Biochemist: The target is a bacterial DUF503 domain-containing protein: MVVGSLEIDILIPGSQNLKEKRKIVKSLKDKVRAKFNVSICEVDFHEKWQRALIGISCVNSKRKEIEIIFEKIKNLIRGNGEVVVIREIGNFFYIKS

The starting antibody Fv, numbered sequentially along each chain, is: VH: EVQLVESGGGLVQPGGSLRLSCAASGFTISSYWMSWVRQAPGKGLEWVSVINKSGSTYYADSVKGRFTISRHNSKNTLYLQMNSLRAEDTAVYYCARVRFAMDVWGQGTTVTVSS VL: DIVMTQSPSFLSASVGDRVTITCRASQGIDYFLAWYQQKPGKAPKLLIYAASKLESGVPSRFSGSGSGTEFTLTISSLQPEDFATYYCQQVFNRRRLTFGQGTKLEIK

The two are predicted to dock like this:
């Protein structure tokens, strides 16, 4: 099986406190979960009002299927009018036993 | 097409008042932070005021208590009410939309405060 | 207030030169830095947002880099139409936006 991980580093320019940031991050995570069978959470910058690191993972028998899903997720996040994506880092892990 | 057009500039005496308008087209002003920025002759850009989506307002110290930013959502127009004007308020006044940065600017309207 | 300091204040260069303008923030502003171009008698025009993102319609010879407190605007091959004044701006604290003092770029 193949495990994919994706980290997406985002800015949230309109957020001016943690409450506003948490609303935006929650909305983003909910939209991804609604469309894709993936694990997703905020993995860093929890104390920052205007930044978040979003971690995503999923499994599949084929790496190509994960690549398709990750590209769709990147496009969904890039198209969010509340955030700016500054970096996207993907990795794949092959697990046999 | 997204556009901002300022108006209401002119010559005014110290202590006088003036109201600037900024008409927006191609977008809804209440969906963005909106700002006024001024530029004195031969000088750099100076932020004046901003209004956020919820209607909260913030001001530079140099204008606080004298200037009031506001908007009329159905007219899609931003305003700057300027009271107790001083010679140092002489500038071109721009309105700007704030998205990730100030991505849309008007052409500016000139305010001259002189005896 | 977050003070933005540009360097140099004046710059003279030839067409085709690589030009670099720097901007320093008095405190960390993460990536919340914008660059504007202003030609005489005109409104400012956004070039770069989020420190390095090129605004739509801006020529690819413009680029931005940096984070935290130090930022650069680079023009890779200076063109005659690039004669202008350039401003940086922090957008980290939207309640108290501040501009750099400006850098005037003159073409030799």
């Amino acid at each position: 099986m193949v495990v994919g991980s994706l980290e997406i580093d985002i800015l949230i320019p309109g957020s001016q406190n943690l409450k506003e940031k948490r609303k935006i991050v929650k909305s983003l995570k909910d939209k991804v979960r609604a469309k894709f069978n993936v694990s997703i959470c905020e993995v860093d910058f929890h104390e920052k009002w205007q930044r978040a690191l979003i971690g995503i993972s999923c499994v599949n028998s084929k790496r190509k299927e994960i690549e398709i899903i990750f590209e769709k997720i990147k496009n969904l996040i890039r198209g969010n009018g509340e955030v700016v994506v500054i970096r996207e880092i993907g990795n794949f892990f092959y697990i046999k036993s | 097409e997204v556009q901002l057009v300022e108006s209401g500039g002119g010559l005014v005496q110290p202590g006088g008042s003036l109201r600037l308008s900024c008409a927006a087209s191609g977008f809804t002003i209440s969906s963005y932070w909106m700002s006024w920025v001024r530029q004195a002759p031969g000088k750099g850009l100076e932020w004046v005021s901003v209004i956020n989506k919820s209607g909260s307002t913030y001001y530079a110290d140099s204008v606080k208590g004298r200037f009031t930013i506001s908007r009329h959502n159905s007219k899609n127009t931003l305003y700057l009410q300027m009271n107790s004007l001083r010679a140092e308020d002489t500038a071109v006044y721009y309105c700007a939309r704030v998205r990730f940065a100030m991505d849309v600017w008007g052409q500016g309207t000139t305010v001259t405060v002189s005896s | 207030d977050i003070v933005m300091t540009q360097s140099p204040s004046f710059l003279s260069a030839s067409v085709g030169d690589r030009v670099t303008i720097t901007c320093r923030a008095s405190q960390g502003i993460d990536y919340f830095l914008a660059w504007y171009q202003q030609k005489p008698g005109k409104a400012p025009k956004l070039l770069i947002y989020a420190a390095s993102k090129l605004e739509s319609g801006v020529p690819s010879r413009f680029s931005g880099s940096g984070s935290g407190t130090e930022f650069t605007l680079t023009i890779s091959s200076l063109q005659p139409e690039d004669f202008a004044t350039y401003y940086c701006q922090q957008v980290f604290n939207r309640r108290r936006l501040t501009f750099g003092q400006g850098t005037k770029l003159e073409i030799k």

Structural biologist: All structures and binding effects here are computed estimates that await experimental confirmation.

Biochemist: I need a binder at least as good as the starting template. Does light-chain D30Y/Y49I clear that bar?

Structural biologist: No, it is predicted to fall far short. In the template, light-chain D30 in CDR-L1 forms a salt bridge with target R51, and framework Y49 rests against target V84. The variant cannot be placed reliably, so losing either the charge or the ring could be responsible.

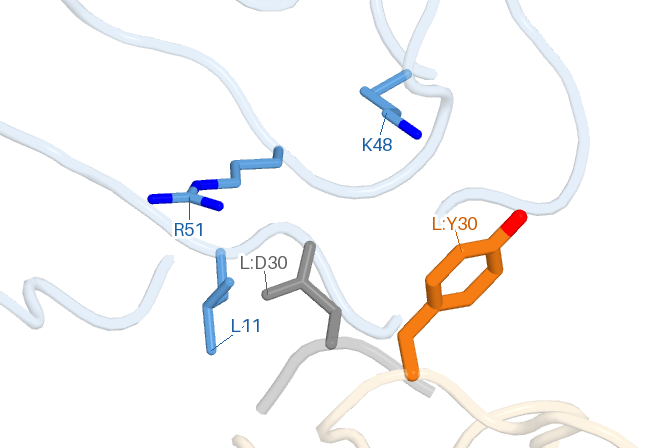
Light-chain D30Y near target L11, K48 and R51, with the old side chain gray, the new one orange and target residues blue. These views use one predicted model apiece and draw its polar contacts as dashes; the text counts only contacts that most of the models share.

Biochemist: Does light-chain F92L/R94N, in CDR-L3, cost us anything in binding?

Structural biologist: Yes, predicted binding drops. Light-chain L92 keeps the backbone hydrogen bond to target Q50. Light-chain N94 still bonds to the backbone of target P13 but no longer lies against that proline, perhaps because asparagine is shorter.

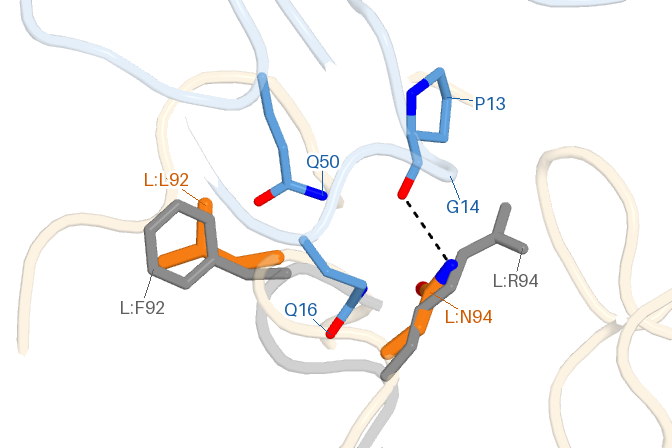
Light-chain F92L/R94N with target P13, G14, Q16 and Q50.

Biochemist: Would heavy-chain K53Y with light-chain R95H be a stronger or a weaker candidate?

Structural biologist: Weaker, the predictions suggest. Light-chain H95 and R94 engage target Q16 more closely, but heavy-chain position 53 in CDR-H2 loses its salt bridge to target E82, and tyrosine finds no lasting partner. The lost charge pair plausibly outweighs the gains.

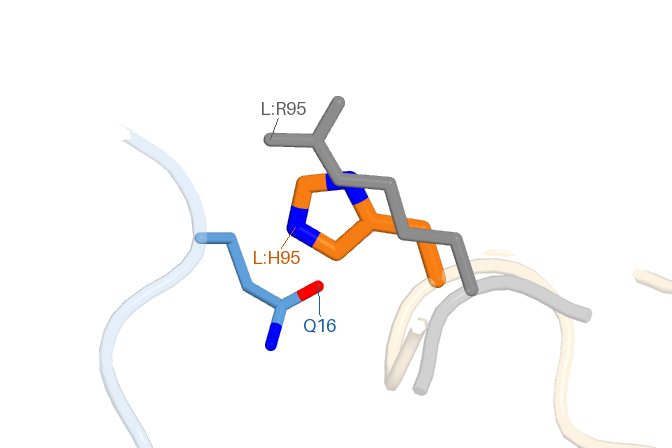
Light-chain R95H beside target Q16.

Biochemist: Does light-chain Y49R/R94F at least match the template?

Structural biologist: No, its predicted binding is far poorer, with no dependable binding geometry. It puts a charge where tyrosine met nonpolar target V84, and removes the arginine that bonded to target P13. Either could hurt.

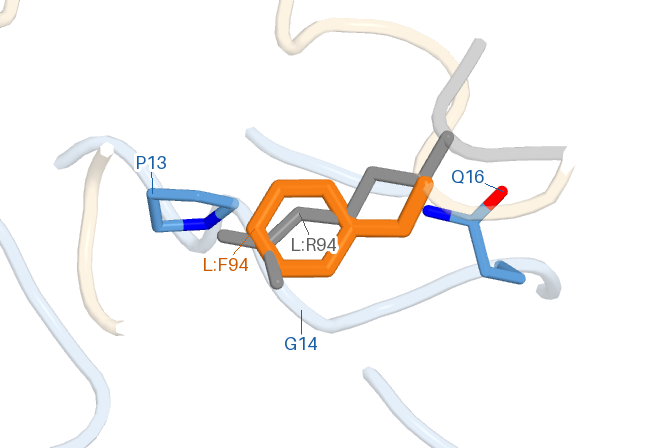
Light-chain R94F near target P13, G14 and Q16.

Biochemist: Is there a cost to light-chain F92T alone?

Structural biologist: No, predicted binding holds. Threonine keeps the backbone bond to target Q50, adds another to target Q16, and reaches Q50 with its hydroxyl too. The ring seems dispensable, although the extra bonds bring no clear gain, so the template stays.

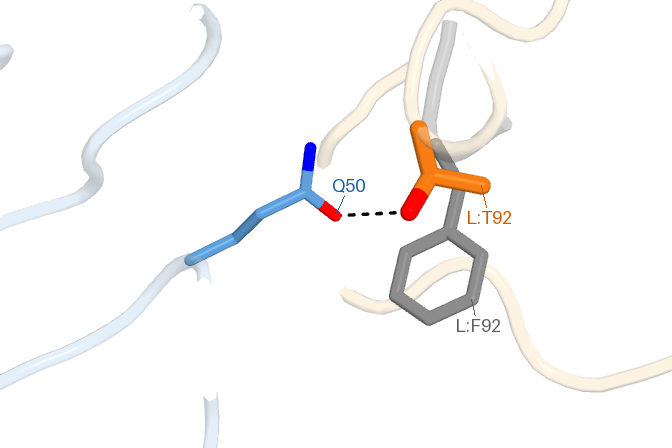
Light-chain F92T beside target Q50.

Biochemist: Is light-chain Y31L/F32V, in CDR-L1, a stronger or a weaker candidate?

Structural biologist: Stronger, by prediction, and it becomes the template. Light-chain L31 covers target L11 and I86 as tyrosine did. Light-chain V32 keeps target L11 and P13 but gives up Q50, while light-chain F92 and R94 gain backbone bonds to target Q16. Smaller aliphatic side chains may let CDR-L3 settle better, though neither mutation can take sole credit.

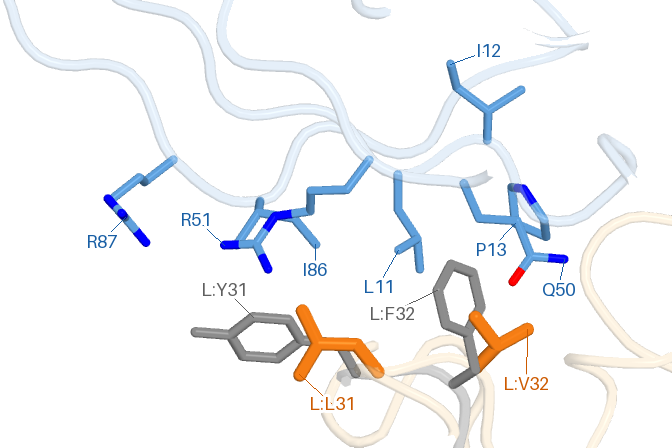
Light-chain Y31L/F32V among target L11, I12, P13, Q50, R51, I86 and R87.

Biochemist: Does light-chain V32F/N93F measure up to this template?

Structural biologist: No, it is predicted to fall well below it. The restored ring at light-chain 32 regains target Q50, and light-chain F93 in CDR-L3 only grazes target Q16, as asparagine did. The contacts don't explain the drop.

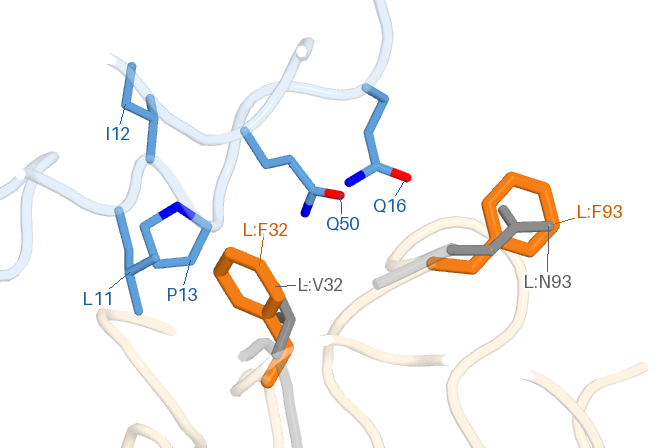
Light-chain V32F/N93F with target L11, I12, P13, Q16 and Q50.

Biochemist: Do we give up any binding with heavy-chain V98I and light-chain S52I?

Structural biologist: No, predicted binding improves, and both are carried forward. Heavy-chain 98 in CDR-H3 has no persistent target contact before or after. In CDR-L2, light-chain I52 now brushes target I86, and light-chain A50 settles against target V84. Fuller coverage of that nonpolar strand may help, but the mutations' shares are unresolved.

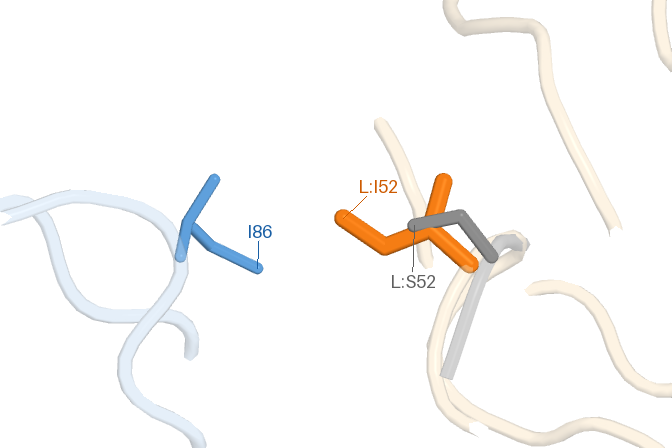
Light-chain S52I beside target I86.

Biochemist: Would light-chain L31I be stronger or weaker?

Structural biologist: Weaker, going by the model. Isoleucine still meets target L11 and I86, but light-chain V32 loses target P13 and light-chain A50 loses target V84. Branching nearer the backbone may shift how the neighbouring loops sit.

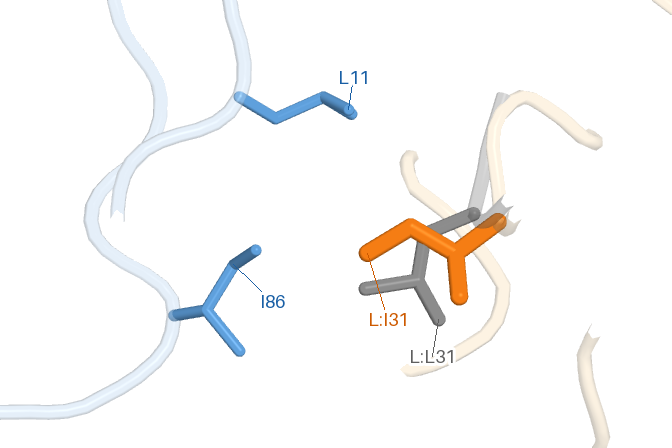
Light-chain L31I with target L11 and I86.

Biochemist: Does light-chain Y49L/F92I clear the template's bar?

Structural biologist: No, it is predicted to miss by a wide margin. Light-chain L49 still contacts target V84, but neighbouring A50 no longer does. Light-chain I92 keeps its backbone bonds while losing the ring's contact with target W49. Every variant replacing light-chain Y49 has fared badly, though always with a second mutation.

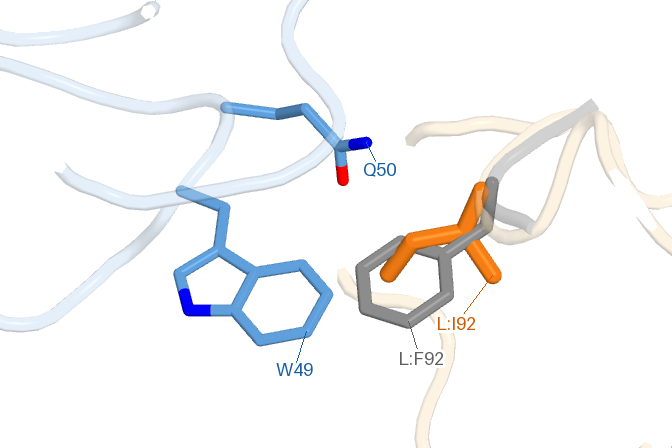
Light-chain F92I near target W49 and Q50.

Biochemist: Does light-chain V32F/R94P cost us binding?

Structural biologist: Yes, the predicted loss is large. Light-chain F32 trades target P13 for Q50. Light-chain positions 92 and 94 both lose their backbone bonds to target Q16. Proline lacks an amide hydrogen and restricts the backbone, so it may distort CDR-L3.

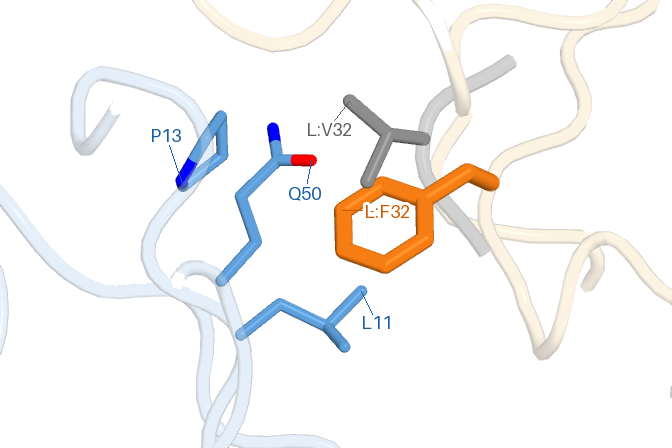
Light-chain V32F with target L11, P13 and Q50.

Biochemist: And light-chain V32F/R94G, stronger or weaker?

Structural biologist: Much weaker in the predictions. Light-chain G94 lets go of target Q16, although light-chain N93 and R95 pick up bonds to it, and heavy-chain F100 loses target G81 and E82. Glycine may loosen the loop, but V32F is also suspect, appearing in every large drop that involves this position.

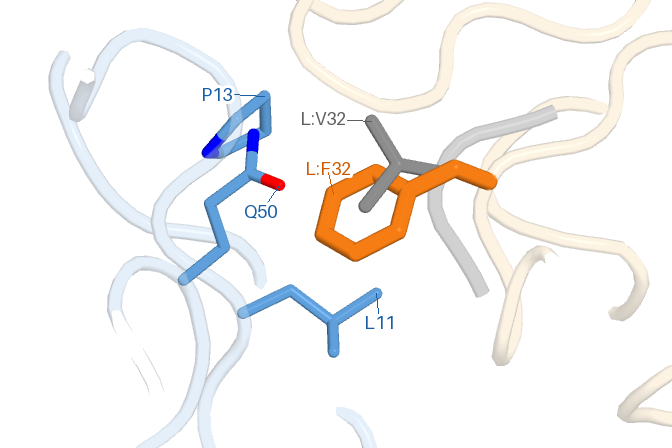
Light-chain V32F near target L11, P13 and Q50.

Biochemist: Is light-chain D30L/F92M at least as good as the template?

Structural biologist: No, it is predicted to fall short. Light-chain D30 pairs with target K48 and R51 in this template, and leucine exchanges those salt bridges for contacts with target L11 and Q50. Light-chain L31 loses target L11, and M92 keeps its backbone bonds but loses target W49. That basic patch probably favors an acid.

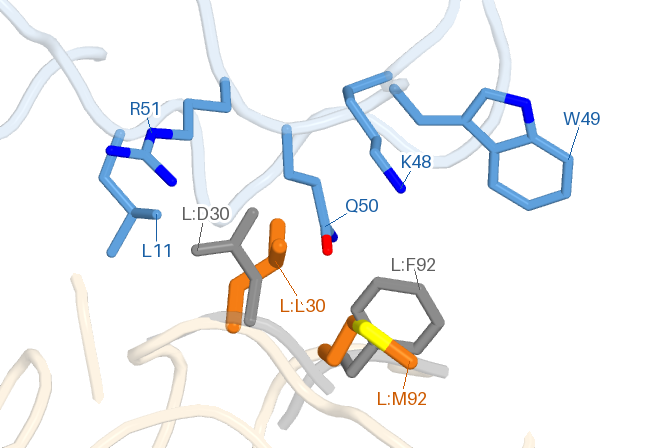
Light-chain D30L/F92M among target L11, K48, W49, Q50 and R51.

Biochemist: Do we pay anything for light-chain F92S?

Structural biologist: No, it gains predicted binding and becomes the template. Serine keeps the backbone bonds to target Q16 and Q50, and replaces the ring's packing against target W49 and Q50 with a hydrogen bond to Q50. A small polar group seems to suit that glutamine. Threonine made the same bonds and only broke even, so size or the different template may also matter.

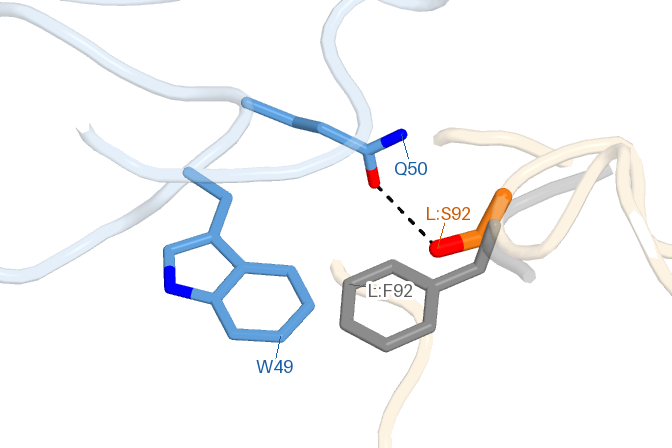
Light-chain F92S beside target W49 and Q50.

Biochemist: Would light-chain V32M/K53V make a stronger or a weaker candidate?

Structural biologist: A far weaker one, as modelled. Methionine keeps valine's contacts with target L11, P13 and Q50. Light-chain K53 in CDR-L2 lay against target V84 and bonded to the backbone of V85, whereas valine cannot make that bond and only skims V84. That is a plausible cause, though extra bulk at light-chain 32 may contribute.

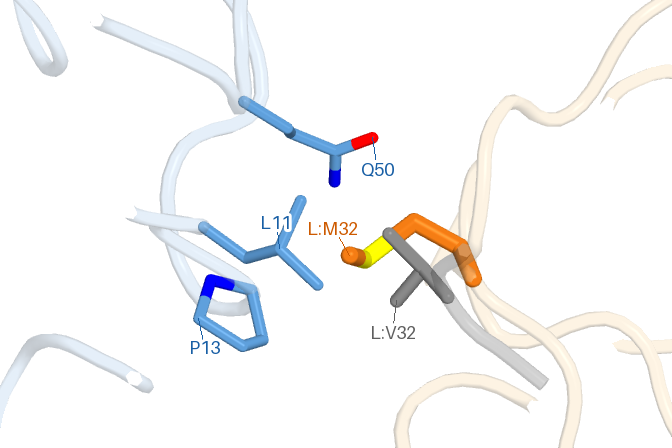
Light-chain V32M with target L11, P13 and Q50.

Biochemist: Does light-chain N93F/R95N meet the bar?

Structural biologist: Yes, it roughly matches in predicted binding, so the template stays. Light-chain F93 exchanges a glancing contact with target Q16 for packing against target W49, and light-chain 95 remains marginal to Q16. This tolerance hints that V32F drove the earlier V32F/N93F drop.

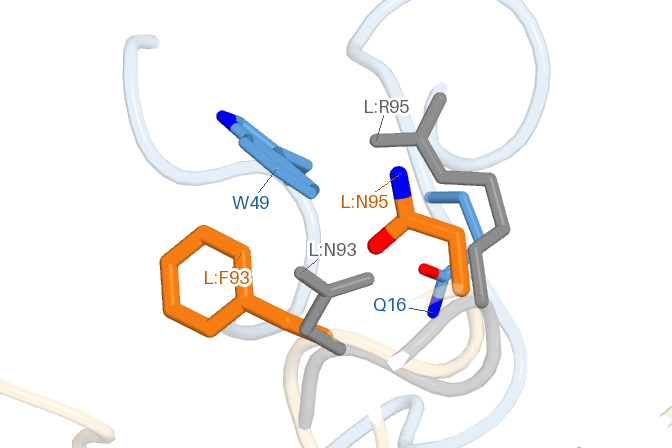
Light-chain N93F/R95N near target Q16 and W49.

Biochemist: Which design is best overall?

Structural biologist: The one carrying heavy-chain V98I and light-chain Y31L/F32V/S52I/F92S. It has a confidently modelled interface and is predicted to bind far better than the start.

Its sequence is: VH: EVQLVESGGGLVQPGGSLRLSCAASGFTISSYWMSWVRQAPGKGLEWVSVINKSGSTYYADSVKGRFTISRHNSKNTLYLQMNSLRAEDTAVYYCARIRFAMDVWGQGTTVTVSS VL: DIVMTQSPSFLSASVGDRVTITCRASQGIDLVLAWYQQKPGKAPKLLIYAAIKLESGVPSRFSGSGSGTEFTLTISSLQPEDFATYYCQQVSNRRRLTFGQGTKLEIK

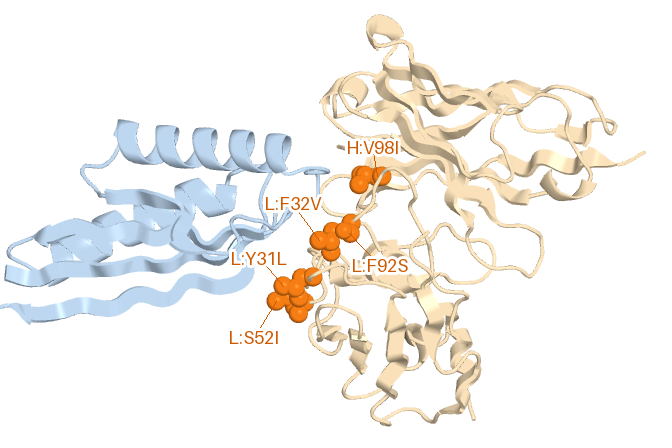
The final complex, with the target pale blue, the binder pale orange and side chains that differ from the start as orange spheres.

Biochemist: So what does this target want from a binder?

Structural biologist: The predictions favor nonpolar cover over target L11, P13, V84 and I86. That means leucine at light-chain 31 and compact valine at 32, with light-chain Y49, A50 and heavy-chain F100 around target V84. Light-chain K53 adds a long side chain that can bond to the backbone of target V85.

They also favor complementary charges, with light-chain D30 facing target R51 and heavy-chain K53 facing target E82. Target Q16 and Q50 suit hydrogen bonds from CDR-L3, through a small serine at light-chain 92 and the backbone of R94, while heavy-chain W33 rests against Q16. Light-chain 93 and 95 look more tolerant.

The predictions argue against isoleucine at light-chain 31, bulk at 32, removing either salt bridge, and replacing light-chain Y49, K53 or R94. Only the isoleucine warning rests on a single mutation, so the others are less certain.